Substitutions in an antibody Fv against a DUF4286 family protein

The site on this DUF4286 family protein posed a mixed chemical problem. Its helices presented nonpolar side chains among lysines and glutamates, so a binder had to cover a greasy surface while accommodating charges of both signs. Every structure and every effect on binding described here was computed by a predictive model, and none was measured.

Target sequence: MIQYNLSLFFENSVEEKAILALRKIIVPEIEKQSFISRVYLFEITSHQEPDSKGFSLQCWIEPEFEKQLEIIEALVSGFLIEEFPNQHVYFPSQLKKL

Starting Fv: VH: QVQLQESGPGLVKPSETLSLTCTVSGFSVKNQILHWVRQAPGKGLEWLGVIEFGEKTNYNTPFTSRLTISVDTSKNQFSLKLSSVTAADTAVYYCARERMSAFGHWGQGTLVTVSS VL: EIVLTQSPDFQSVTPKEKVTITCRASQSIKDFLHWYQQKPDQSPKLLIKHADLLHSGIPSRFSGSGSGTDFTLTINSLEAEDAATYYCQQGDELHVTFGQGTKLEIK

Predicted structure:
Amino acid sequence: MIQYNLSLFFENSVEEKAILALRKIIVPEIEKQSFISRVYLFEITSHQEPDSKGFSLQCWIEPEFEKQLEIIEALVSGFLIEEFPNQHVYFPSQLKKL
Amino acid sequence: QVQLQESGPGLVKPSETLSLTCTVSGFSVKNQILHWVRQAPGKGLEWLGVIEFGEKTNYNTPFTSRLTISVDTSKNQFSLKLSSVTAADTAVYYCARERMSAFGHWGQGTLVTVSS
Amino acid sequence: EIVLTQSPDFQSVTPKEKVTITCRASQSIKDFLHWYQQKPDQSPKLLIKHADLLHSGIPSRFSGSGSGTDFTLTINSLEAEDAATYYCQQGDELHVTFGQGTKLEIK
Repeated sequence: MIQYNLSLFFENSVEEKAILALRKIIVPEIEKQSFISRVYLFEITSHQEPDSKGFSLQCWIEPEFEKQLEIIEALVSGFLIEEFPNQHVYFPSQLKKL
Repeated sequence: QVQLQESGPGLVKPSETLSLTCTVSGFSVKNQILHWVRQAPGKGLEWLGVIEFGEKTNYNTPFTSRLTISVDTSKNQFSLKLSSVTAADTAVYYCARERMSAFGHWGQGTLVTVSS
Repeated sequence: EIVLTQSPDFQSVTPKEKVTITCRASQSIKDFLHWYQQKPDQSPKLLIKHADLLHSGIPSRFSGSGSGTDFTLTINSLEAEDAATYYCQQGDELHVTFGQGTKLEIK
């Protein structure tokens, strides 16, 4: 099982809109993808920056679908560029359980 | 900005293959979810099919034996071929780009008439 | 196949009135329901996405509501330019379907 994580940060001014977009659009649309086993969304509560709000979008996939991870980033980045231009950053990471 | 434009012959004879091309700008066809939708004169919208990320296709059930959707990444185009056409295939054909299951960008549409 | 049934098929409306159009899905589609406007000889235009989210650039007199199987498009204070055909679309997993359309005309 591979965990793909997007750490997402938004300007404080768009926090409410960002939470709505994550919960109502992004998570459900990723959960729809056939190669996705599970999706979790968390607020980052430690080491908070005063001018931004952080979230962890965690996608779990079977190793045979590793090449499909670029689809997740493409779906999310395309949406964020249109809906939150210059108001977001994200950092992808891929994790394996030890 | 993002634009899609359909092109192809406006007239096709019965039993022949209808062939259309959608030329896109402002994005690469390879990393997209791209659809064909048609509308017979005076009728509603009918979904034909999709190509996802230049590779995976899904076709509406009545068209599975006759429809092919493909991409040409070198020309930044994607195409529709519908074989064995009849007058029932006369319609305006649209290409569209999906974002998060909704179609935010459409081509202007091209009328194809099937007539002898 | 998910069937979307719109009501009414046709409505003639006085300007400034409130208009309500419904879309019913044959099974739950959660919030994967989108609304489009199509004027004569034009391509469809996205109005509402994911049941109730207004698309960028769309006037605030348009709104959407519903979840699951029953959805509503509302136009508060109809304008003359809102005369068009309206379609719902579901974005569920395997294939896309559209409602049959609702034509609005101005009295």

Binder residues carry the prefix H: for the heavy chain or L: for the light chain, and residues without a prefix belong to the target. Numbering is sequential along each chain and follows no antibody scheme.

In the starting model, the heavy chain lay against the target's nonpolar residues and reached Glu29 and Glu82, while the light chain met the stretch from Leu20 to Lys32, along with Glu83. Each variant was built on, and compared with, the best design so far, called the template.

Variant 1. When H:F53Y and H:M100Y were introduced together, the prediction was much looser binding. In the template, H:Phe53 of CDR-H2 rested on Ile71, Ala74 and Leu75, and H:Met100 of CDR-H3 nestled among Ile25, Ile26, Glu29, Leu75 and Phe79. The variant could not be placed reliably on the target. Both substitutions brought a hydroxyl to largely nonpolar surroundings, and the second replaced a flexible chain with a broad, rigid ring. Either could have been responsible, and neither was kept.

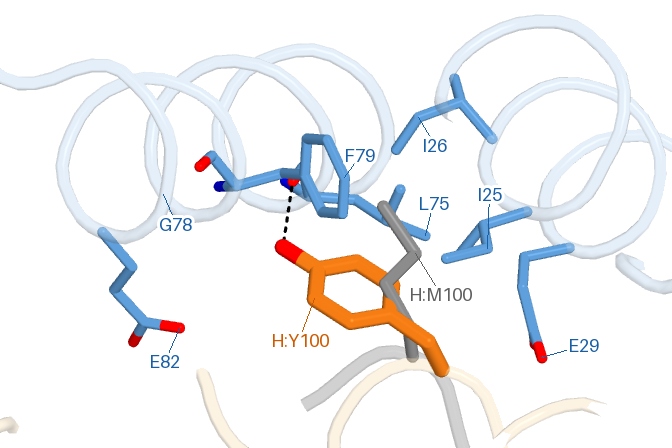
H:M100Y is shown near Ile25, Ile26, Glu29, Leu75 and Phe79, with the old side chain in gray, the new one in orange and target residues in blue. In every panel, a dashed line is a polar contact in that particular model; the discussion ignores those that don't recur across predictions.

Variant 2. The predicted binding verdict on H:M100A with L:D31S was much worse. The first substitution cut back the methionine that lay in the nonpolar patch, and the second removed the CDR-L1 carboxylate that had formed a salt bridge with Lys24. No dependable pose emerged, and this variant alone could not separate the cost of lost packing from that of lost charge. The template was unchanged.

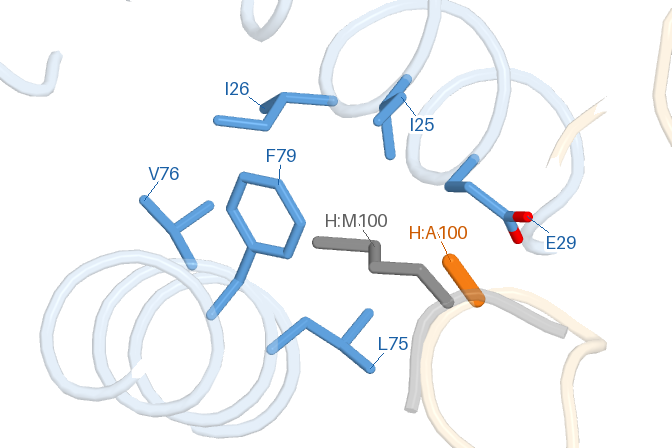
H:M100A is shown with the variant laid onto the template's pose, beside Ile25, Ile26, Glu29, Leu75, Val76 and Phe79.

Variant 3. Computed against the template, L:L53G was strongly negative for binding. L:Leu53 of CDR-L2 had covered Leu20, Lys24 and Ile25, whereas the glycine variant had no trustworthy placement. Glycine offers no side chain for packing and gives the backbone more freedom, so an uncovered patch, a looser loop or both may have contributed. The leucine stayed.

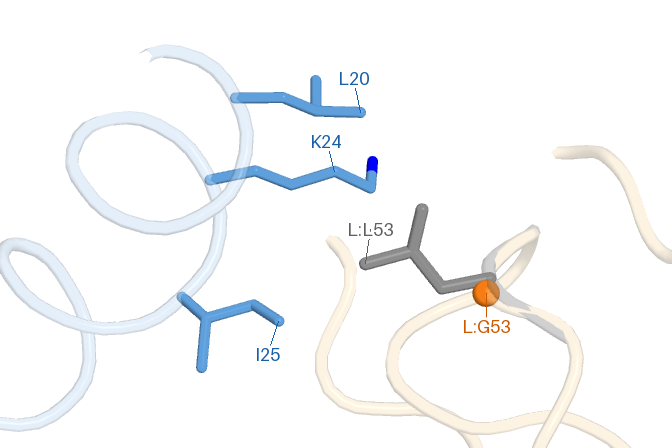
L:L53G is overlaid on the template's pose, with Leu20, Lys24 and Ile25.

Variant 4. With H:M100A installed alone, the Fv was predicted to be a far inferior binder, and its position on the target was uncertain. A methyl group cannot span the distance that methionine had covered between Ile25 and Ile26 on one helix and Leu75 and Phe79 on another, which suggested that H:Met100 served as an anchor. This substitution was sufficient for a large loss, so variant 2 said little about L:D31S. The methionine was retained.

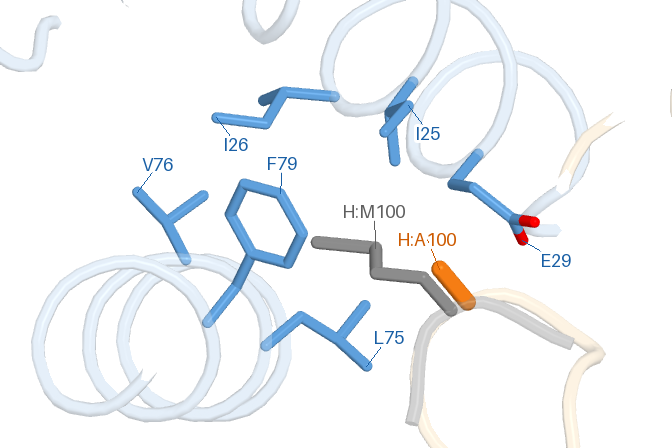
H:M100A is superimposed on the template's pose among Ile25, Ile26, Glu29, Leu75, Val76 and Phe79.

Variant 5. The predicted effect of L:H50N on binding was detrimental. L:His50 of CDR-L2 had leaned on Ile25 and hydrogen-bonded to Glu29, and the variant's pose was too uncertain to assign new contacts. Asparagine can also donate a hydrogen bond, but it is shorter and has no ring, so it probably could not serve a nonpolar neighbor and a charged one together. It was not carried forward.

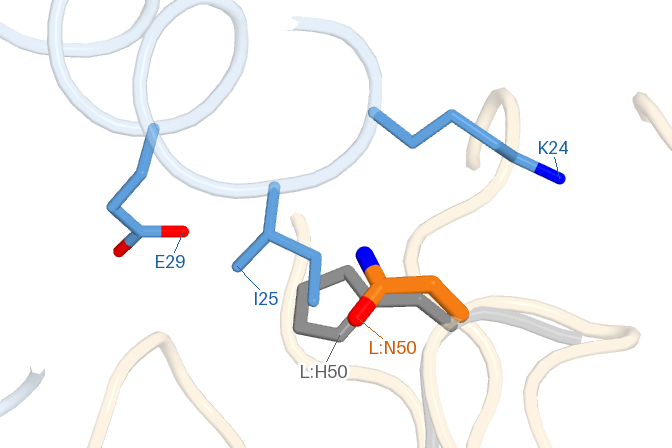
L:H50N is shown with Lys24, Ile25 and Glu29.

Variant 6. Against the template, the H:K56D variant lost heavily on predicted affinity. H:Lys56 of CDR-H2 had made no consistent contact with the target, and the variant gave no reliable pose, so the contacts did not explain the result. Reversing the charge might have disturbed the loop or the long-range attraction to a glutamate-rich site, but that remained conjecture. The lysine stayed.

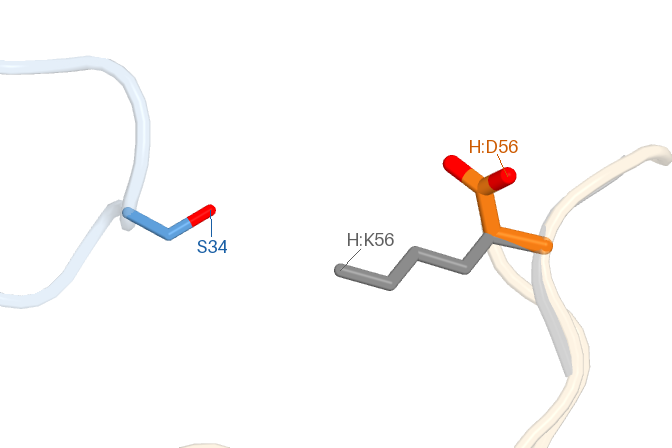
H:K56D is laid onto the template's pose, with the target's Ser34 drawn.

Variant 7. When L:D31L and L:K49A were introduced, modelled binding became much looser. In the template, L:Asp31 had formed a salt bridge with Lys24, and the framework residue L:Lys49 another with Glu83. Neither replacement could pair with a charge, and the complex could not be modelled with confidence. Lost electrostatic pairing was a plausible cause, although the share of each substitution was unknown. Both were dropped.

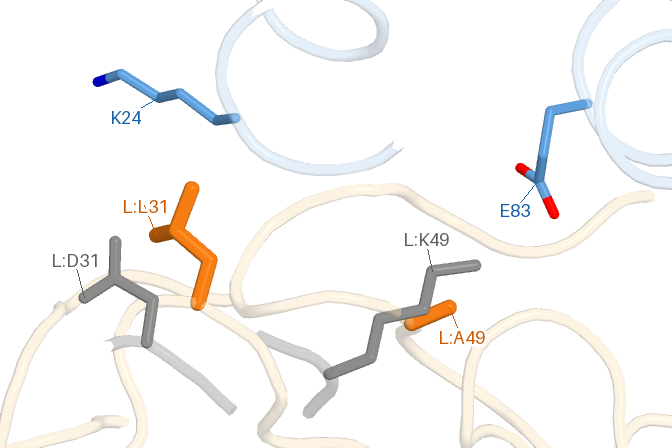
L:D31L and L:K49A are shown with Lys24 and Glu83.

Variant 8. The predicted binding verdict on H:R99I was greatly improved. H:Arg99 of CDR-H3 had rested on Gly78 without forming a salt bridge to the target. Isoleucine lay against Phe79 and Glu82, and nearby H:His105 gained packing and a hydrogen bond with Glu82. A compact hydrocarbon probably suited the phenyl ring and the glutamate's methylene groups better than a long side chain whose charge is costly to withdraw from water. This variant became the template.

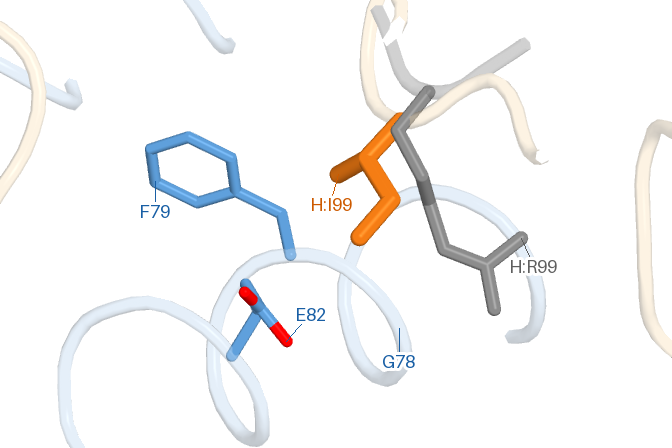
H:R99I is shown with Gly78, Phe79 and Glu82.

Variant 9. Computed against the new template, H:I99L was essentially flat for binding. Leucine kept the contact with Glu82 and touched Gly78 in place of Phe79. The similar showing of these isomers suggested that a medium-sized aliphatic side chain mattered more here than its exact branching. Isoleucine was retained.

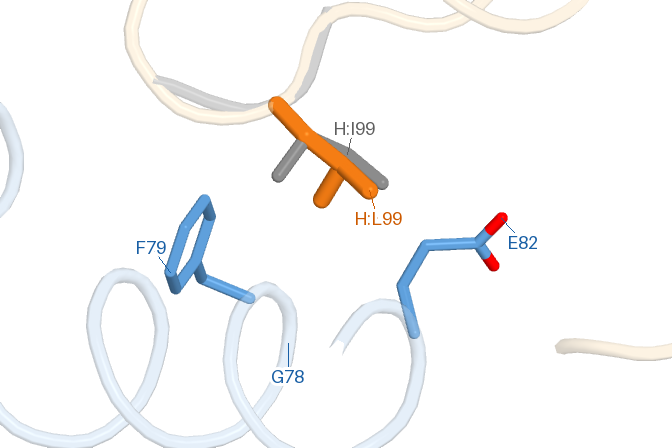
H:I99L is drawn beside Gly78, Phe79 and Glu82.

Variant 10. With L:F32E installed, the Fv was predicted to be a far inferior binder. L:Phe32 of CDR-L1 had lain across Pro28, Glu29 and Lys32. Glutamate formed a salt bridge with Lys32 but also put its negative charge close to Glu29. Elsewhere, H:Phe53 left Ala74, and Glu82 lost its salt bridge with H:Arg97 and its packing with H:Ile99. New salt bridges joined H:Lys30 to Glu70 and L:Lys49 to Glu82, and H:Asn31 touched Glu70, but these apparently did not offset the repulsion and lost packing. The template was unchanged.

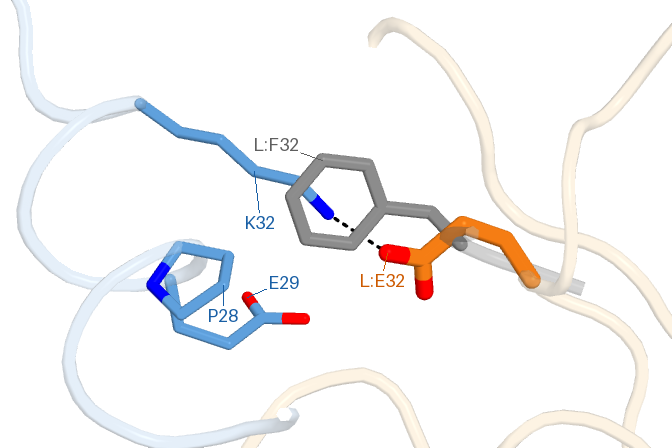
L:F32E is shown with Pro28, Glu29 and Lys32.

Variant 11. The predicted effect of L:D52Y on binding was about neutral. L:Asp52 of CDR-L2 had formed a salt bridge with Lys24. Tyrosine packed against that lysine instead, while L:Leu53 lost contact with it. Lysine has a hydrocarbon stem as well as a charged tip, so one kind of interaction may have compensated for the other, particularly with L:Asp31 still available to pair the charge. The aspartate stayed.

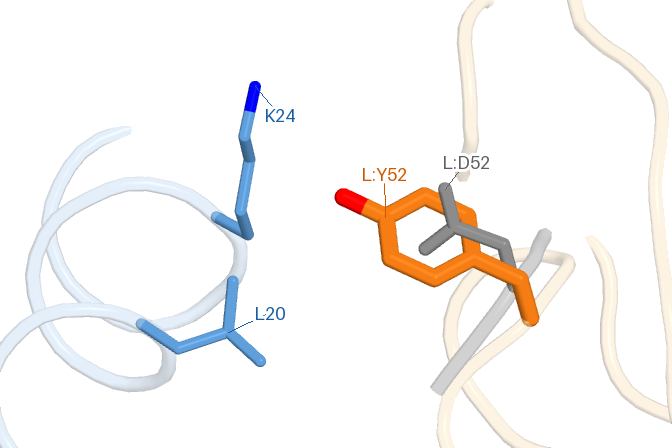
L:D52Y is shown with Leu20 and Lys24.

Variant 12. Against the template, the L:F32L variant lost on predicted affinity. Where the ring had covered Pro28, Glu29 and Lys32, leucine only grazed Glu29. H:Phe53 again left Ala74, and Glu82 lost its salt bridge with H:Arg97 and its hydrogen bond with H:His105. In exchange, H:Asn31 hydrogen-bonded to Glu70, H:Ser101 did so to Lys32, and H:Ile99 reached Gly78. Hydrophobicity alone seemed insufficient at this position, where leucine probably lacked the reach of the ring. Phenylalanine was retained.

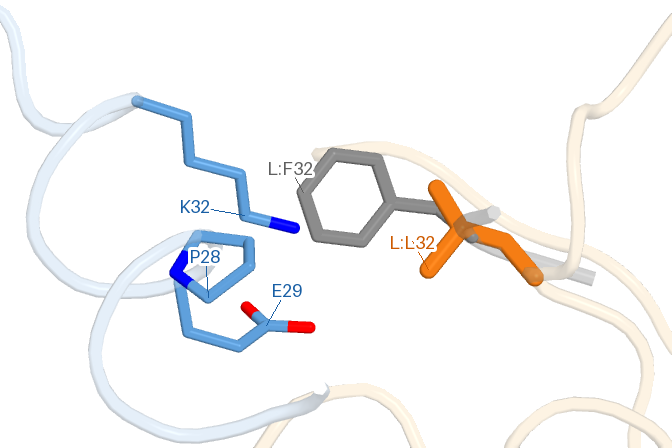
L:F32L is drawn beside Pro28, Glu29 and Lys32.

Variant 13. When L:L53I and L:H95P were introduced, the prediction was tighter binding. L:Ile53 packed only against Ile25, where leucine had also reached Leu20 and Lys24, and H:His105 stopped packing against Glu82. Neither L:His95 nor L:Pro95, in CDR-L3, made a consistent target contact. The contacts therefore did not account for the gain. Proline and beta-branched isoleucine both restrict the backbone and might have steadied their loops, but neither could be credited separately. The pair entered the template.

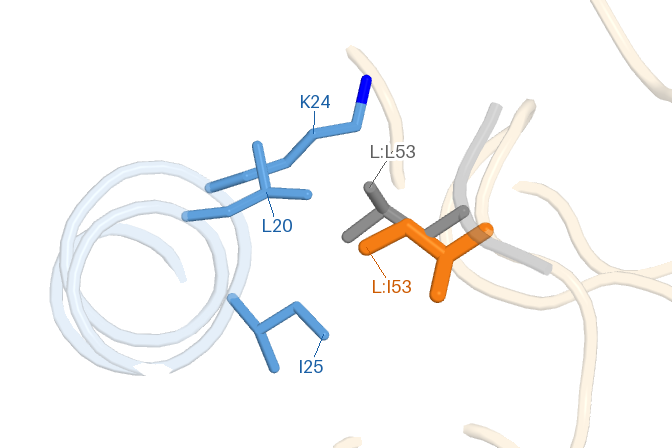
L:L53I is shown with Leu20, Lys24 and Ile25.

Variant 14. The predicted binding verdict on L:D31E was roughly steady. The salt bridge from L:Asp31 to Lys24 gave way to a glancing contact from the longer glutamate. That particular bridge thus appeared dispensable, perhaps because the negative charge stayed nearby and L:Asp52 still paired with the lysine. The substitution was not adopted.

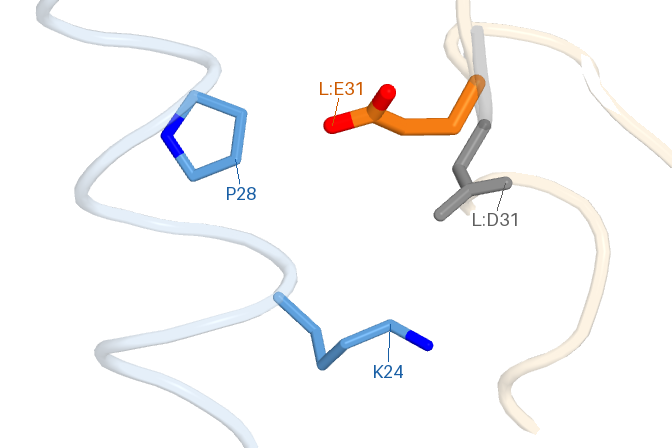
L:D31E is shown with Lys24 and Pro28.

Variant 15. Computed against the template, H:M100D with L:G91A was strongly negative for binding. No credible pose was obtained. In the methionine's place, aspartate would have buried a charge among nonpolar residues and close to Glu29, a likely penalty at a position already sensitive to alanine. L:Gly91 of CDR-L3 had made a backbone hydrogen bond with Lys32, which an added methyl group might have disturbed, although its effect was not isolated. Both substitutions were dropped.

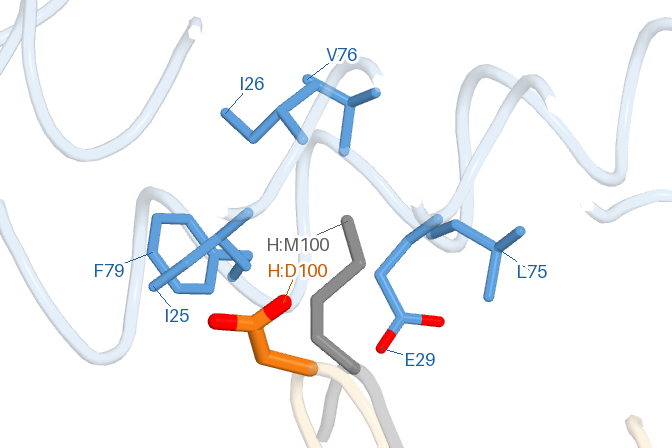
H:M100D is laid onto the template's pose among Ile25, Ile26, Glu29, Leu75, Val76 and Phe79.

Variant 16. With H:G104Y installed, the Fv was predicted to be a superior binder. H:Gly104 of CDR-H3 had made no lasting contact with the target. Tyrosine lay against Glu82 and Glu83 and hydrogen-bonded to Glu83. Its ring can cover the methylene groups of glutamate while its hydroxyl donates to a carboxylate, so the gain probably came from extending the interface with no contact lost elsewhere. This variant became the template.

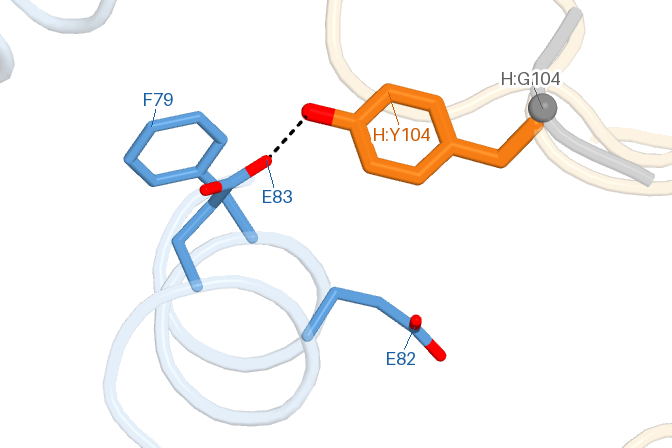
H:G104Y is shown with Phe79, Glu82 and Glu83.

Variant 17. The predicted effect of H:S101T with L:F32R on binding was about neutral. H:Ser101 of CDR-H3 had hydrogen-bonded to Glu29, which threonine merely brushed. L:Arg32 replaced the ring's packing with a salt bridge to Glu29 and a hydrogen bond to the backbone of Pro28, but sat near the like charge of Lys32. The backbone hydrogen bond with Lys32 passed from L:Gly91 to L:Asp92. Gains and losses may have cancelled, though the separate effects of the substitutions were unknown. The template was unchanged.

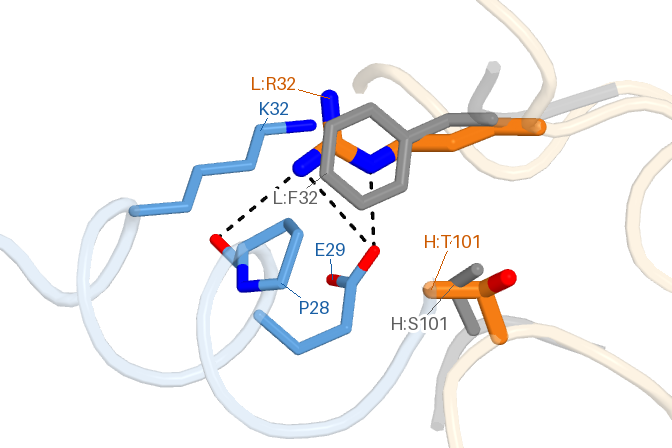
L:F32R and H:S101T are shown with Pro28, Glu29 and Lys32.

The best design overall was variant 16, which carried H:R99I, H:G104Y, L:L53I and L:H95P. Its predicted binding was far better than that of the starting Fv, and its interface was modelled with confidence.

Final Fv: VH: QVQLQESGPGLVKPSETLSLTCTVSGFSVKNQILHWVRQAPGKGLEWLGVIEFGEKTNYNTPFTSRLTISVDTSKNQFSLKLSSVTAADTAVYYCAREIMSAFYHWGQGTLVTVSS VL: EIVLTQSPDFQSVTPKEKVTITCRASQSIKDFLHWYQQKPDQSPKLLIKHADILHSGIPSRFSGSGSGTDFTLTINSLEAEDAATYYCQQGDELPVTFGQGTKLEIK

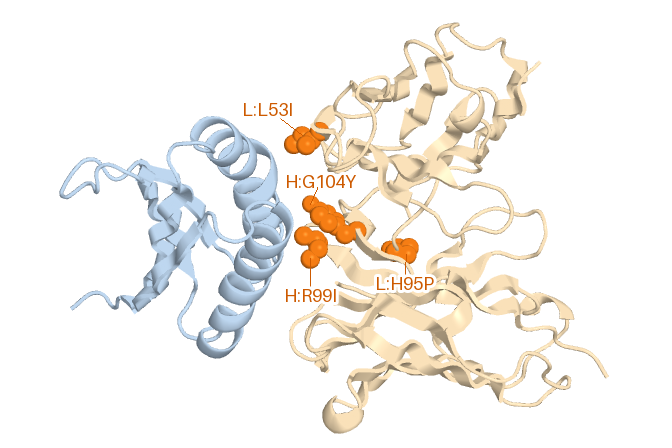
The whole final complex is shown with the target in pale blue, the binder in pale orange and the side chains that differ from the start as orange spheres.

Against this target, the predictions favored a nonpolar center supplied by the heavy chain. H:Met100 provided a long, flexible side chain among Ile25, Ile26, Leu75 and Phe79, and every variant that replaced it fared far worse. Beside it, H:Ile99 or H:Leu99 suited the surface from Gly78 to Glu82 better than arginine, and H:Tyr104 added a ring and a hydrogen-bond donor at Glu82 and Glu83. H:Phe53 covered Ile71, Ala74 and Leu75, although it was never changed alone.

On the light chain, the predictions favored side chains with enough reach to cover the helix from Lys24 to Lys32. These were the ring of L:Phe32, L:His50 against Ile25 and Glu29, and an aliphatic residue on Ile25, best as L:Ile53 accompanied by L:Pro95. Arginine was tolerated in place of L:Phe32 in the company of H:S101T. Around this packing, L:Asp31 and L:Asp52 paired with Lys24, H:Arg97 with Glu82 and L:Lys49 with Glu83, while H:Ser101 hydrogen-bonded to Glu29. The partners of Lys24 allowed some latitude, since L:D31E and L:D52Y were each about neutral.

The predictions disfavored cutting back the side chains that packed around Ile25, replacing L:Phe32 with leucine or with an acid next to Glu29, removing the charges of L:Asp31 and L:Lys49 together, and reversing the charge of H:Lys56, even though that residue made no consistent contact with the target.